The binder covers a mixed surface on its target, a bacterial CENP-V/GFA domain-containing protein: hydrophobic strand residues, short helical stretches, and loops carrying methionine, tryptophan, proline and several acidic side chains. It is a 76-residue minibinder with three helices. All structures and binding effects here are computed, and would take experiments to confirm.

Target sequence: MAERTYHGTCHCGRVAFELRMDPLATQLRKCNCSYCMKAGYKKALMPFDTLTITRGAASLGTYHADPSAWPPGTIDHYFCPSCGVQTFSRGELDEMGGEFWAVNLACLDDLPAASLGAMEVVYEDGRNDRQDRAPEITAYL

Starting binder: GDEERRRERQRKFRKLAKLFARFVRTKKGSRGYRRDLVLIQAYLYYFIRTYKDDPANRRIARALLREVRRALRALQ

The predicted pose of the binder on its target:
């Protein structure tokens, strides 16, 4: 087991972050909801204490998809306004207080391709608000 | 350091596990119940696989994960 600190950036480098993660303990979640499709989101759901923004926090673009289905009114998507890259999203668990990150693993500069390729993939039918099941067609995710 | 981070994580997990258990058991039908079960499942899965140096909390997490999976199946 090897939780390690990975370093992520947007494309232009204006936004940077660190993520503590063990890739072998982390699911790569691929969702067919409209936002995740448009963002090309290689999503990991991570505890709140695993991500630290190290550059560009004040300049992040924020997209709040209210009243969208993820979870409605409770998630903020962050992107670099200079290069457009979706980096991570912050959300709250309803009724228990917020505290998770969704992280775009494509932003990690030091996660080896073999490690990313070995991750367990979980498909989410977010188009129908069924994150607990795979959609019928997954090949394009 | 690492020991302080470990102790903080252990303490925080115990608090969260109680909140997760209460939510799973008492909030069926609430807005966002299915969505929150998925998030709790992901959290527990990560915890169990990552923190092998905390067997007491891993046992709690495994039991709760079974409850979450049952609850998700009951919603199908």
């Amino acid at each position: 087991m090897a939780e390690r600190t990975y370093h992520g950036t947007c494309h232009c480098g204006r936004v940077a972050f660190e993520l503590r993660m063990d890739p072998l303990a982390t699911q790569l979640r691929k969702c067919n909801c409209s936002y995740c499709m448009k963002a090309g989101y290689k999503k990991a759901l991570m505890p709140f204490d695993t991500l630290t923004i190290t550059r560009g926090a004040a300049s992040l673009g924020t997209y709040h998809a209210d009243p969208s289905a993820w979870p409605p009114g409770t998630i903020d998507h962050y992107f670099c306004p200079s290069c457009g890259v979706q980096t991570f999203s912050r959300g709250e668990l309803d009724e228990m207080g917020g505290e998770f990150w969704a992280v775009n693993l494509a932003c990690l500069d030091d996660l080896p391709a073999a490690s990313l390729g070995a991750m367990e993939v979980v498909y989410e039918d977010g188009r129908n608000d069924r994150q607990d099941r795979a959609p019928e067609i997954t090949a394009y995710l | 350091g690492d020991e302080e981070r470990r102790r903080e994580r252990q303490r925080k997990f115990r608090k969260l596990a109680k909140l997760f258990a209460r939510f799973v058991r008492t909030k069926k039908g609430s807005r966002g119940y299915r969505r929150d079960l998925v998030l709790i499942q992901a959290y527990l899965y990560y915890f169990i696989r990552t923190y092998k140096d905390d067997p007491a909390n891993r046992r709690i997490a495994r039991a709760l994960l079974r409850e979450v999976r049952r609850a998700l199946r009951a919603l199908q």

Each variant is made from the best design so far and compared with it. Edits always refer to the binder.

## Variant 1: F23I, K27N, Y46F

Together, F23I, K27N and Y46F rank far worse than the start. Originally, binder F23 rests against target M96, binder K27 forms a salt bridge with target E95, and binder Y46 hydrogen bonds to target E3 and the backbone of D22. The edits remove a ring, a charge and a hydroxyl. Any could matter, and the variant cannot be reliably placed on the target.

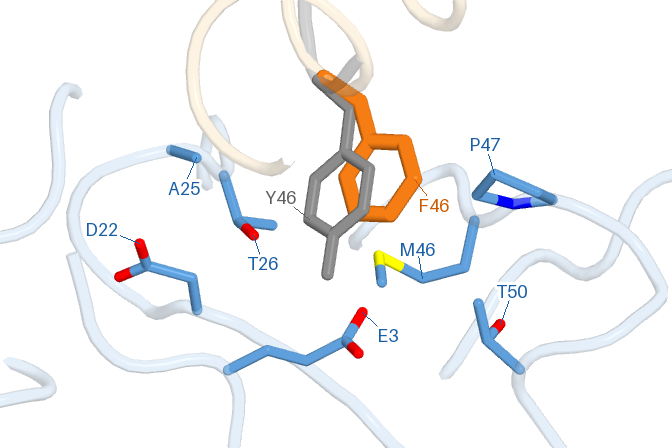
Y46F overlaid on the earlier complex near target E3, D22 and P47, with the old side chain gray, the new one orange and target residues blue. Here and below, any dashes link polar atoms that lie close in one sampled model; the text goes by what most predictions agree on, which may be fewer bonds.

## Variant 2: Y45E

Y45E ranks about the same as the start and is not kept. The helix 2 tyrosine lies against target Q27 and hydrogen bonds to target E120, whereas glutamate only grazes target Q27 and R29. Either the tyrosine contributes little, or changes elsewhere, such as binder R31 meeting target P71, make up for it.

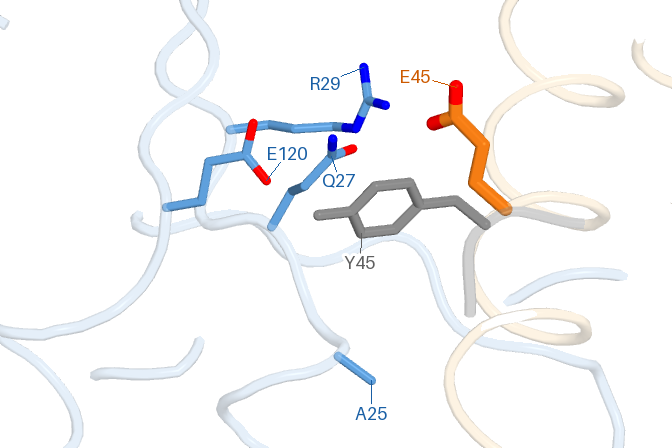
Y45E beside target Q27, R29 and E120.

## Variant 3: L19K, V38Y, Y46W

The combination of L19K, V38Y and Y46W is strongly disfavored by the calculation. In the start, binder L19 touches target M96, binder V38 meets target Q131 and D132, and binder Y46 sits among target A25, T26, M46 and P47. With no dependable structure for the variant, the new charge and the two larger side chains cannot be judged separately.

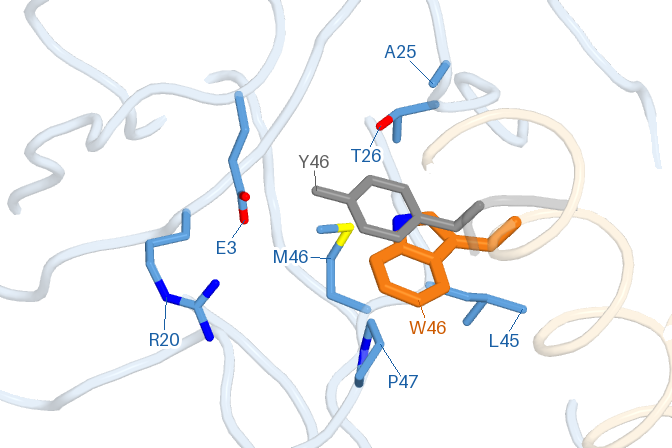
Y46W near target E3, A25, M46 and P47.

## Variant 4: Y46W

Y46W alone is predicted to bind much more weakly. Tryptophan is bulkier than tyrosine and lacks its hydroxyl, so it may be unable to keep the hydrogen bonds to target E3 and D22 with the rest of this interface unchanged. The modelled complex is too uncertain to check that.

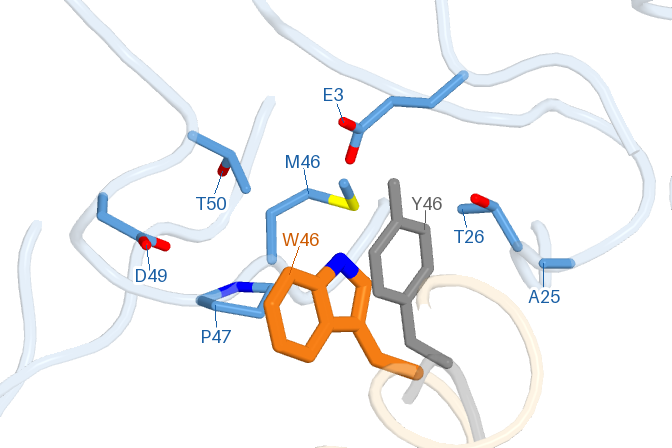
Y46W overlaid on the earlier complex, among target E3, T26, M46 and P47.

## Variant 5: F20Q

With F20Q, the design ranks far worse. The helix 1 phenylalanine lies against target L93 and M96, both hydrophobic. In this background, polar glutamine probably gives up that contact without adequate compensation, and no clear binding arrangement emerges.

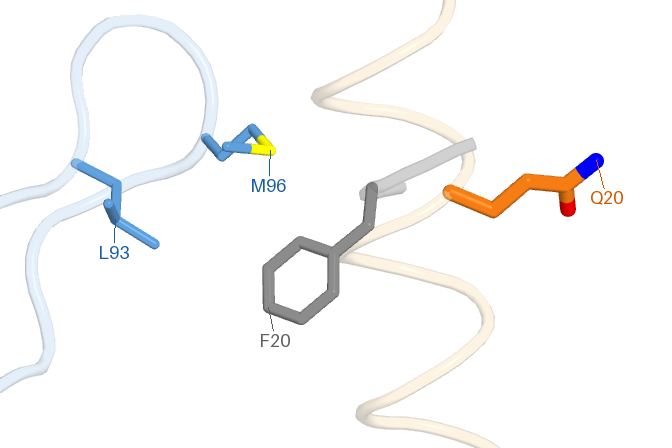
F20Q superimposed on the earlier complex beside target L93 and M96.

## Variant 6: R35Q

R35Q is heavily disfavored by the calculation. Binder R35, in helix 2, leans on target W70. Arginine's long chain and flat, positive tip suit an aromatic ring, and shorter, neutral glutamine plausibly cannot substitute, although its own contacts are unresolved.

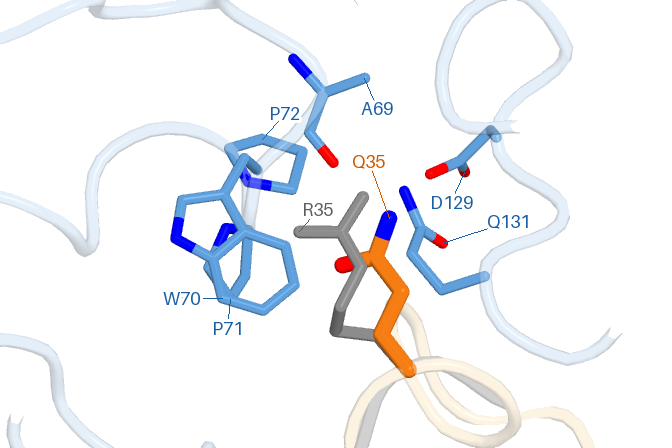
R35Q overlaid on the earlier complex near target A69, W70 and D129.

## Variant 7: L39F, R49M, T50K

Making L39F, R49M and T50K together weakens predicted binding. Binder L39 nestles among target L93, L45 and F100, while binder R49 and T50 touch target A25 and E3, respectively. Phenylalanine may crowd the leucine's hydrophobic site, but the variant's placement is uncertain and none of these helix 2 edits is isolated.

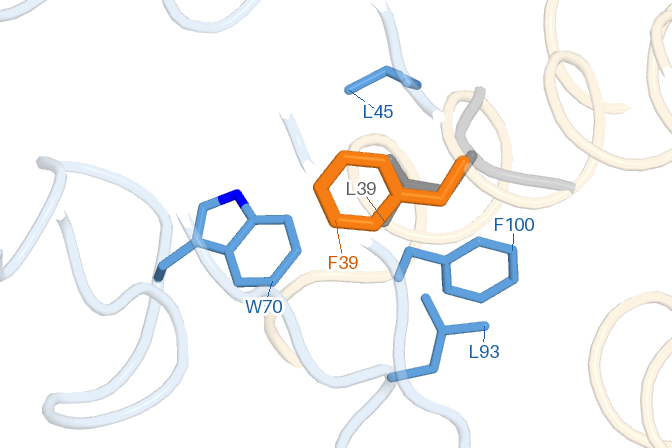
L39F among target L45, W70, L93 and F100.

## Variant 8: D36T

D36T ranks better and becomes the best design so far. The helix 2 aspartate touches target L93 but also puts its negative charge near target D94. Threonine only brushes target P71 and M96, and binder F20 and L72 loosen their contacts with target L93 and D132. The gain therefore seems to come from relieving repulsion beside an acidic loop, since the new side chain adds little packing.

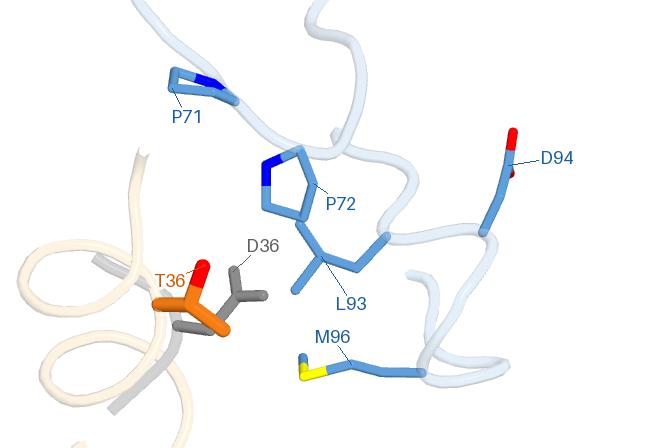
D36T near target P71, L93, D94 and M96.

## Variant 9: Y43T, Y46G, L72F

Added to the D36T design, Y43T, Y46G and L72F rank far worse. Binder Y43 and Y46 both cover target P47, while L72 in helix 3 hardly reaches target D132. Stripping two rings from helix 2 is a likely cost, and glycine can also destabilize a helix, but there is no trustworthy structure to separate these effects.

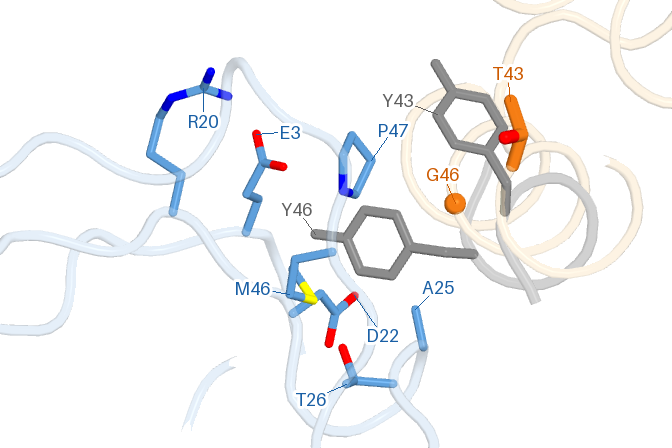
Y46G and Y43T overlaid on the earlier complex near target E3, M46 and P47.

## Variant 10: Y46W

Y46W, now in the presence of D36T, is predicted to bind far more weakly. The tyrosine it replaces still hydrogen bonds to target E3 and fits against target A25, T26, M46 and P47. The tryptophan variant finds no convincing position, so D36T apparently does not suffice to accommodate the larger ring.

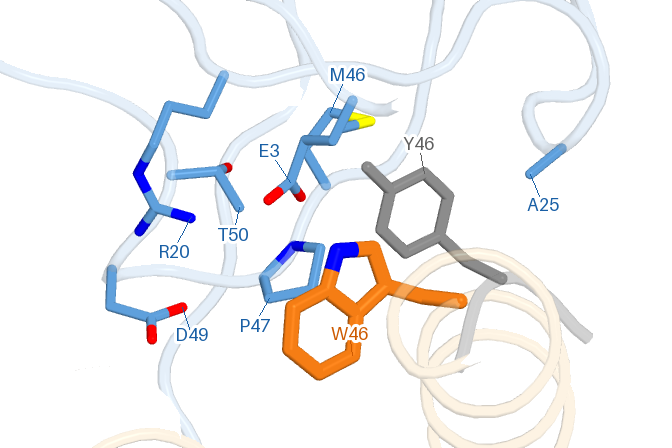
Y46W superimposed on the earlier complex beside target E3, A25 and P47.

## Variant 11: L16I, K27E, Y45F

L16I, K27E and Y45F are sharply disfavored by the calculation as a set. Binder L16 only skims target M96 and G97, as binder K27 now does target E95. K27E could introduce repulsion there, and Y45F removes the hydroxyl that bonds to target E120. Since Y45E loses that bond at little cost, the charge reversal is a reasonable suspect, though the new contacts are unknown.

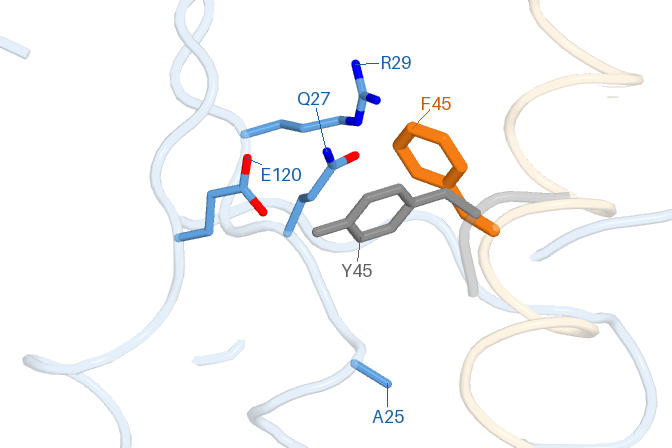
Y45F overlaid on the earlier complex near target Q27, R29 and E120.

## Variant 12: F20G, R31M, Y46T

The variant carrying F20G, R31M and Y46T ranks much worse. Beforehand, binder F20 contacts target M96, binder R31 reaches from its loop to target P71, and binder Y46 bonds to target E3. Shrinking both aromatics probably removes too much surface, but the binder cannot be located well enough to tell.

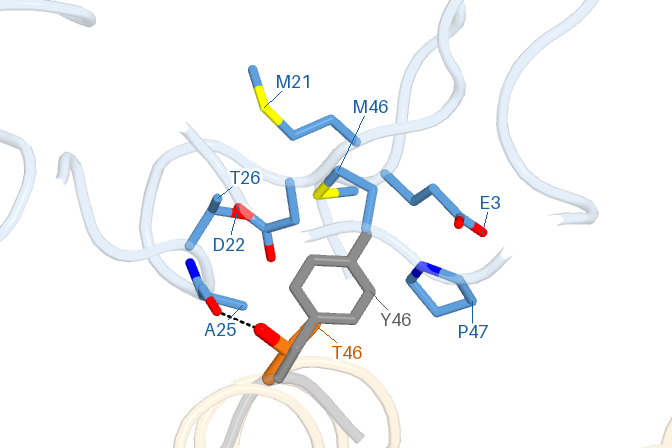
Y46T among target E3, A25, M46 and P47.

## Variant 13: I40M

I40M is predicted to bind more weakly. Both side chains reach from helix 2 to target M96, so the contacts do not explain the drop. Flexible methionine might simply cost more to hold in place than branched isoleucine.

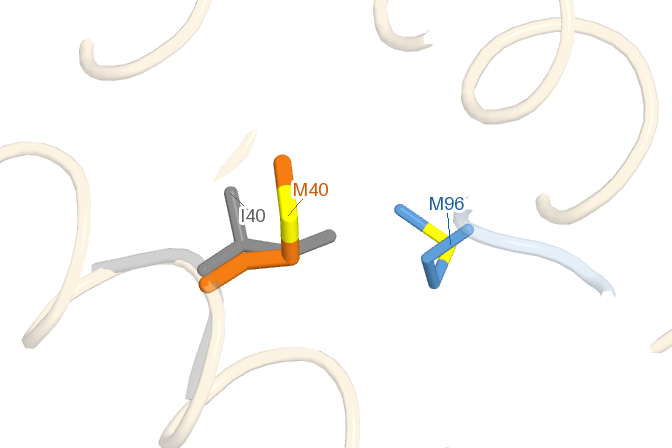
I40M beside target M96.

## Variant 14: L19F, F23V, Y46W

L19F, F23V and Y46W together rank far worse, with no reliable bound structure. In the best design so far, binder L19 just reaches target G97 and binder F23 has no consistent partner on the target. Y46W alone is already very costly in this background, so disturbing the site by target E3 and P47 could account for the result.

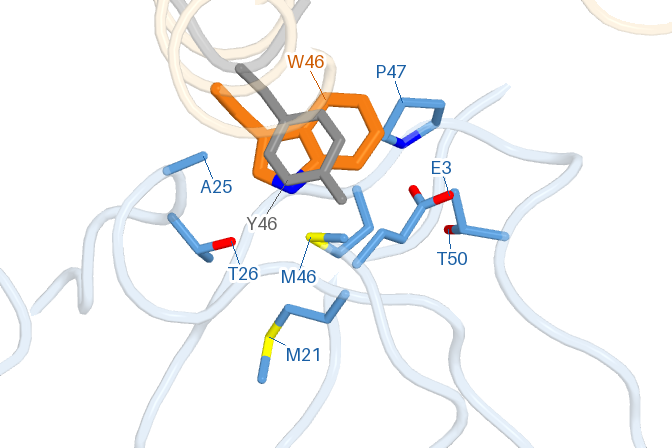
Y46W overlaid on the earlier complex near target E3, T26 and P47.

## Variant 15: R31A, R35E, R49K

With R31A, R35E and R49K, predicted binding is much weaker. In the D36T design, binder R35 contacts target W70 and Q131, hydrogen bonds to the target A69 backbone and forms a salt bridge with target D129. Glutamate would be expected to turn that attraction into repulsion. Binder R31 also touches target P71, and binder R49 bonds to the target L24 backbone, so without a clear model of the variant the cause may be shared.

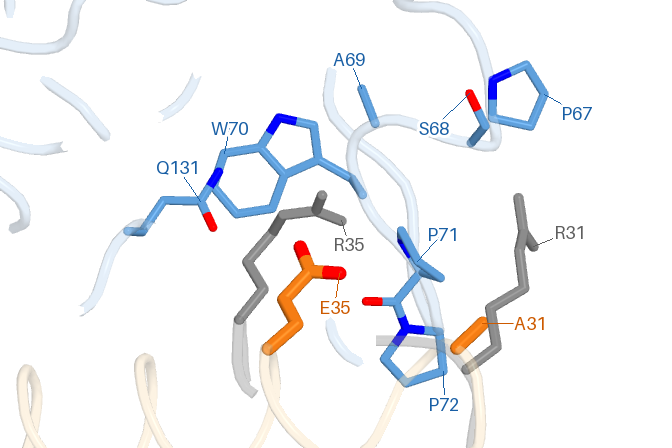
R35E and R31A superimposed on the earlier complex near target A69, W70 and P71.

## Variant 16: L19F

L19F leaves the ranking essentially unchanged and is not carried forward. Where leucine only grazes target G97, phenylalanine lies against target L93, D94 and M96, and binder R31 gains a hydrogen bond to the target S68 backbone. The added contact brings no clear benefit, perhaps because covering an acidic residue with a nonpolar ring has its own cost.

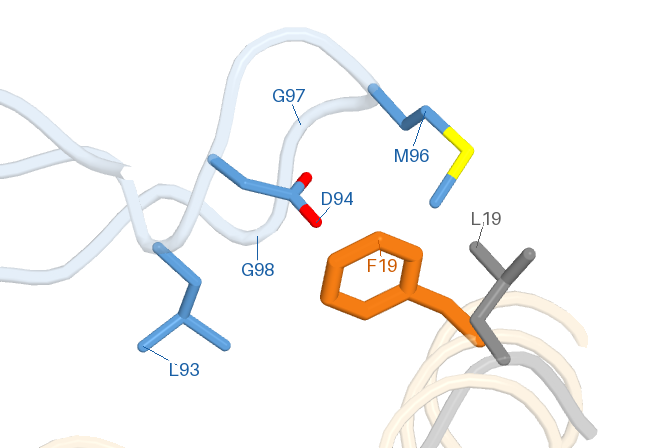
L19F beside target L93, D94, M96 and G97.

## Variant 17: L19K

L19K is predicted to bind more tightly and joins D36T in the best design so far. Lysine trades leucine's glancing contact with target G97 for a fuller one with target E95. Binder T36 also gains contact with E95, and binder Y43 with target M96. A positive charge plausibly suits this acidic loop, although no salt bridge is modelled here. In hindsight, the other edits in variant 3 probably mask this one.

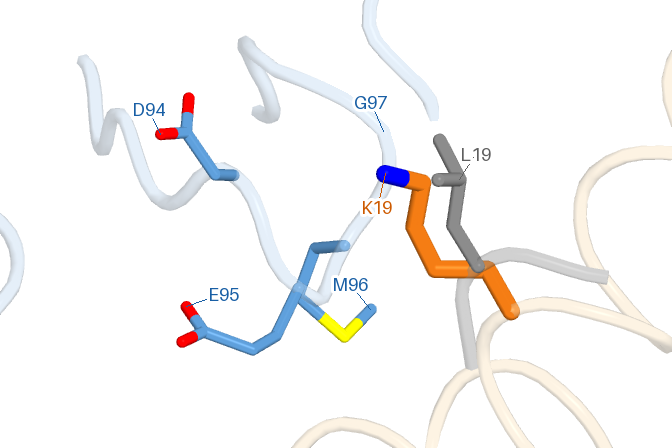
L19K beside target D94, E95, M96 and G97.

## Variant 18: F20Q, Y46W, R49K

The trio of F20Q, Y46W and R49K is favored by the calculation, and all three are carried forward. Binder Q20 exchanges phenylalanine's contact with target M96 for a hydrogen bond to the target E95 backbone. Binder W46 stays on target P47 but loses target M46 and the bond to target E3. Binder K49 stays on target A25 without arginine's bond to the target L24 backbone. Meanwhile, binder K19 shifts from target E95 into a salt bridge with target D94.

F20Q and Y46W each rank far worse alone in earlier backgrounds, so context matters. Perhaps K19 and Q20 together hold the acidic loop in a way that makes the old aromatic contacts less necessary, but no single edit can be credited.

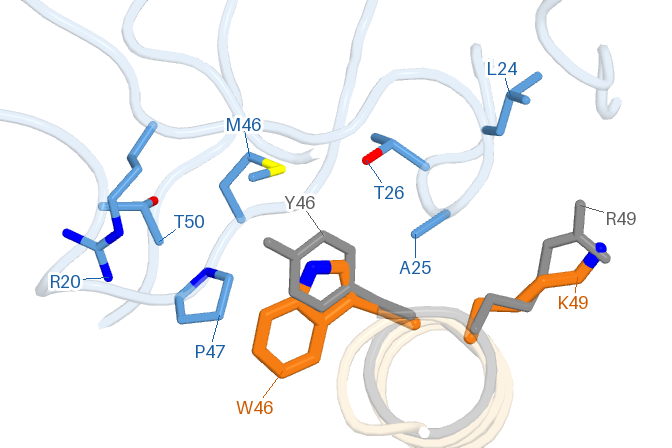
Y46W and R49K near target L24, A25, M46 and P47.

## Variant 19: K19W

K19W ranks far worse, so lysine stays. Tryptophan cannot form the salt bridge to target D94, and the variant has no well-defined position on the target. Uncharged leucine and phenylalanine are tolerated here earlier, which suggests that the interface now depends on the charge, or that tryptophan is too large.

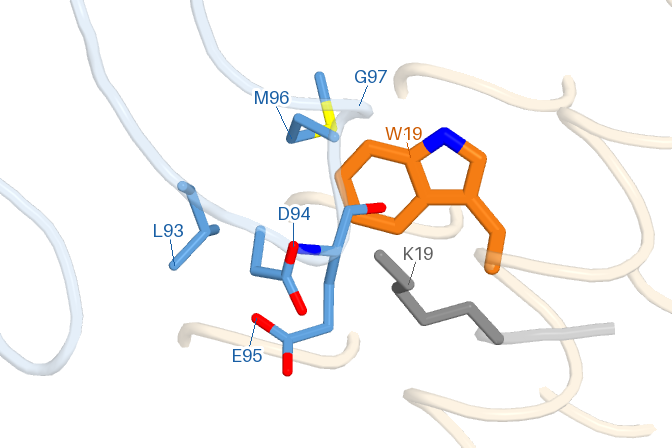
K19W overlaid on the earlier complex near target D94, E95 and M96.

## What this target wants

The overall best is variant 18, carrying L19K, F20Q, D36T, Y46W and R49K. It ranks far better than the start, and its interface is predicted with confidence.

Final binder: GDEERRRERQRKFRKLAKKQARFVRTKKGSRGYRRTLVLIQAYLYWFIKTYKDDPANRRIARALLREVRRALRALQ

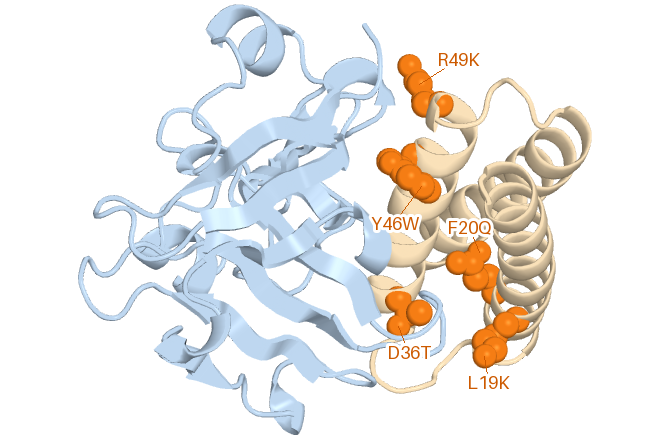
The whole final complex, with the target pale blue, the binder pale orange and side chains that differ from the start as orange spheres.

The predictions favor a binder that complements the target's acidic D94 and E95, with lysine at binder position 19 and neutral threonine at 36. These are the two gains shown by single edits. Next to them, binder L16, L39 and Y43 give target M96 hydrophobic company in the final model, and isoleucine is preferred to methionine at binder position 40. Arginine is strongly favored over glutamine at binder position 35, against target W70.

At binder position 46, every favored design keeps an aromatic ring on target P47. Tyrosine is preferred in the earlier backgrounds, and tryptophan is favored only alongside binder K19, Q20 and K49. Binder position 20 is similarly conditional, taking phenylalanine against target M96 or, in that same combination, glutamine bonded to the target backbone. Binder position 45 appears more forgiving.

The calculations argue against acidic side chains facing the target's acidic loops, tryptophan at binder position 19, and combinations that replace the interface aromatics with small residues. They also caution against assuming that an edit keeps its effect once the rest of the interface changes.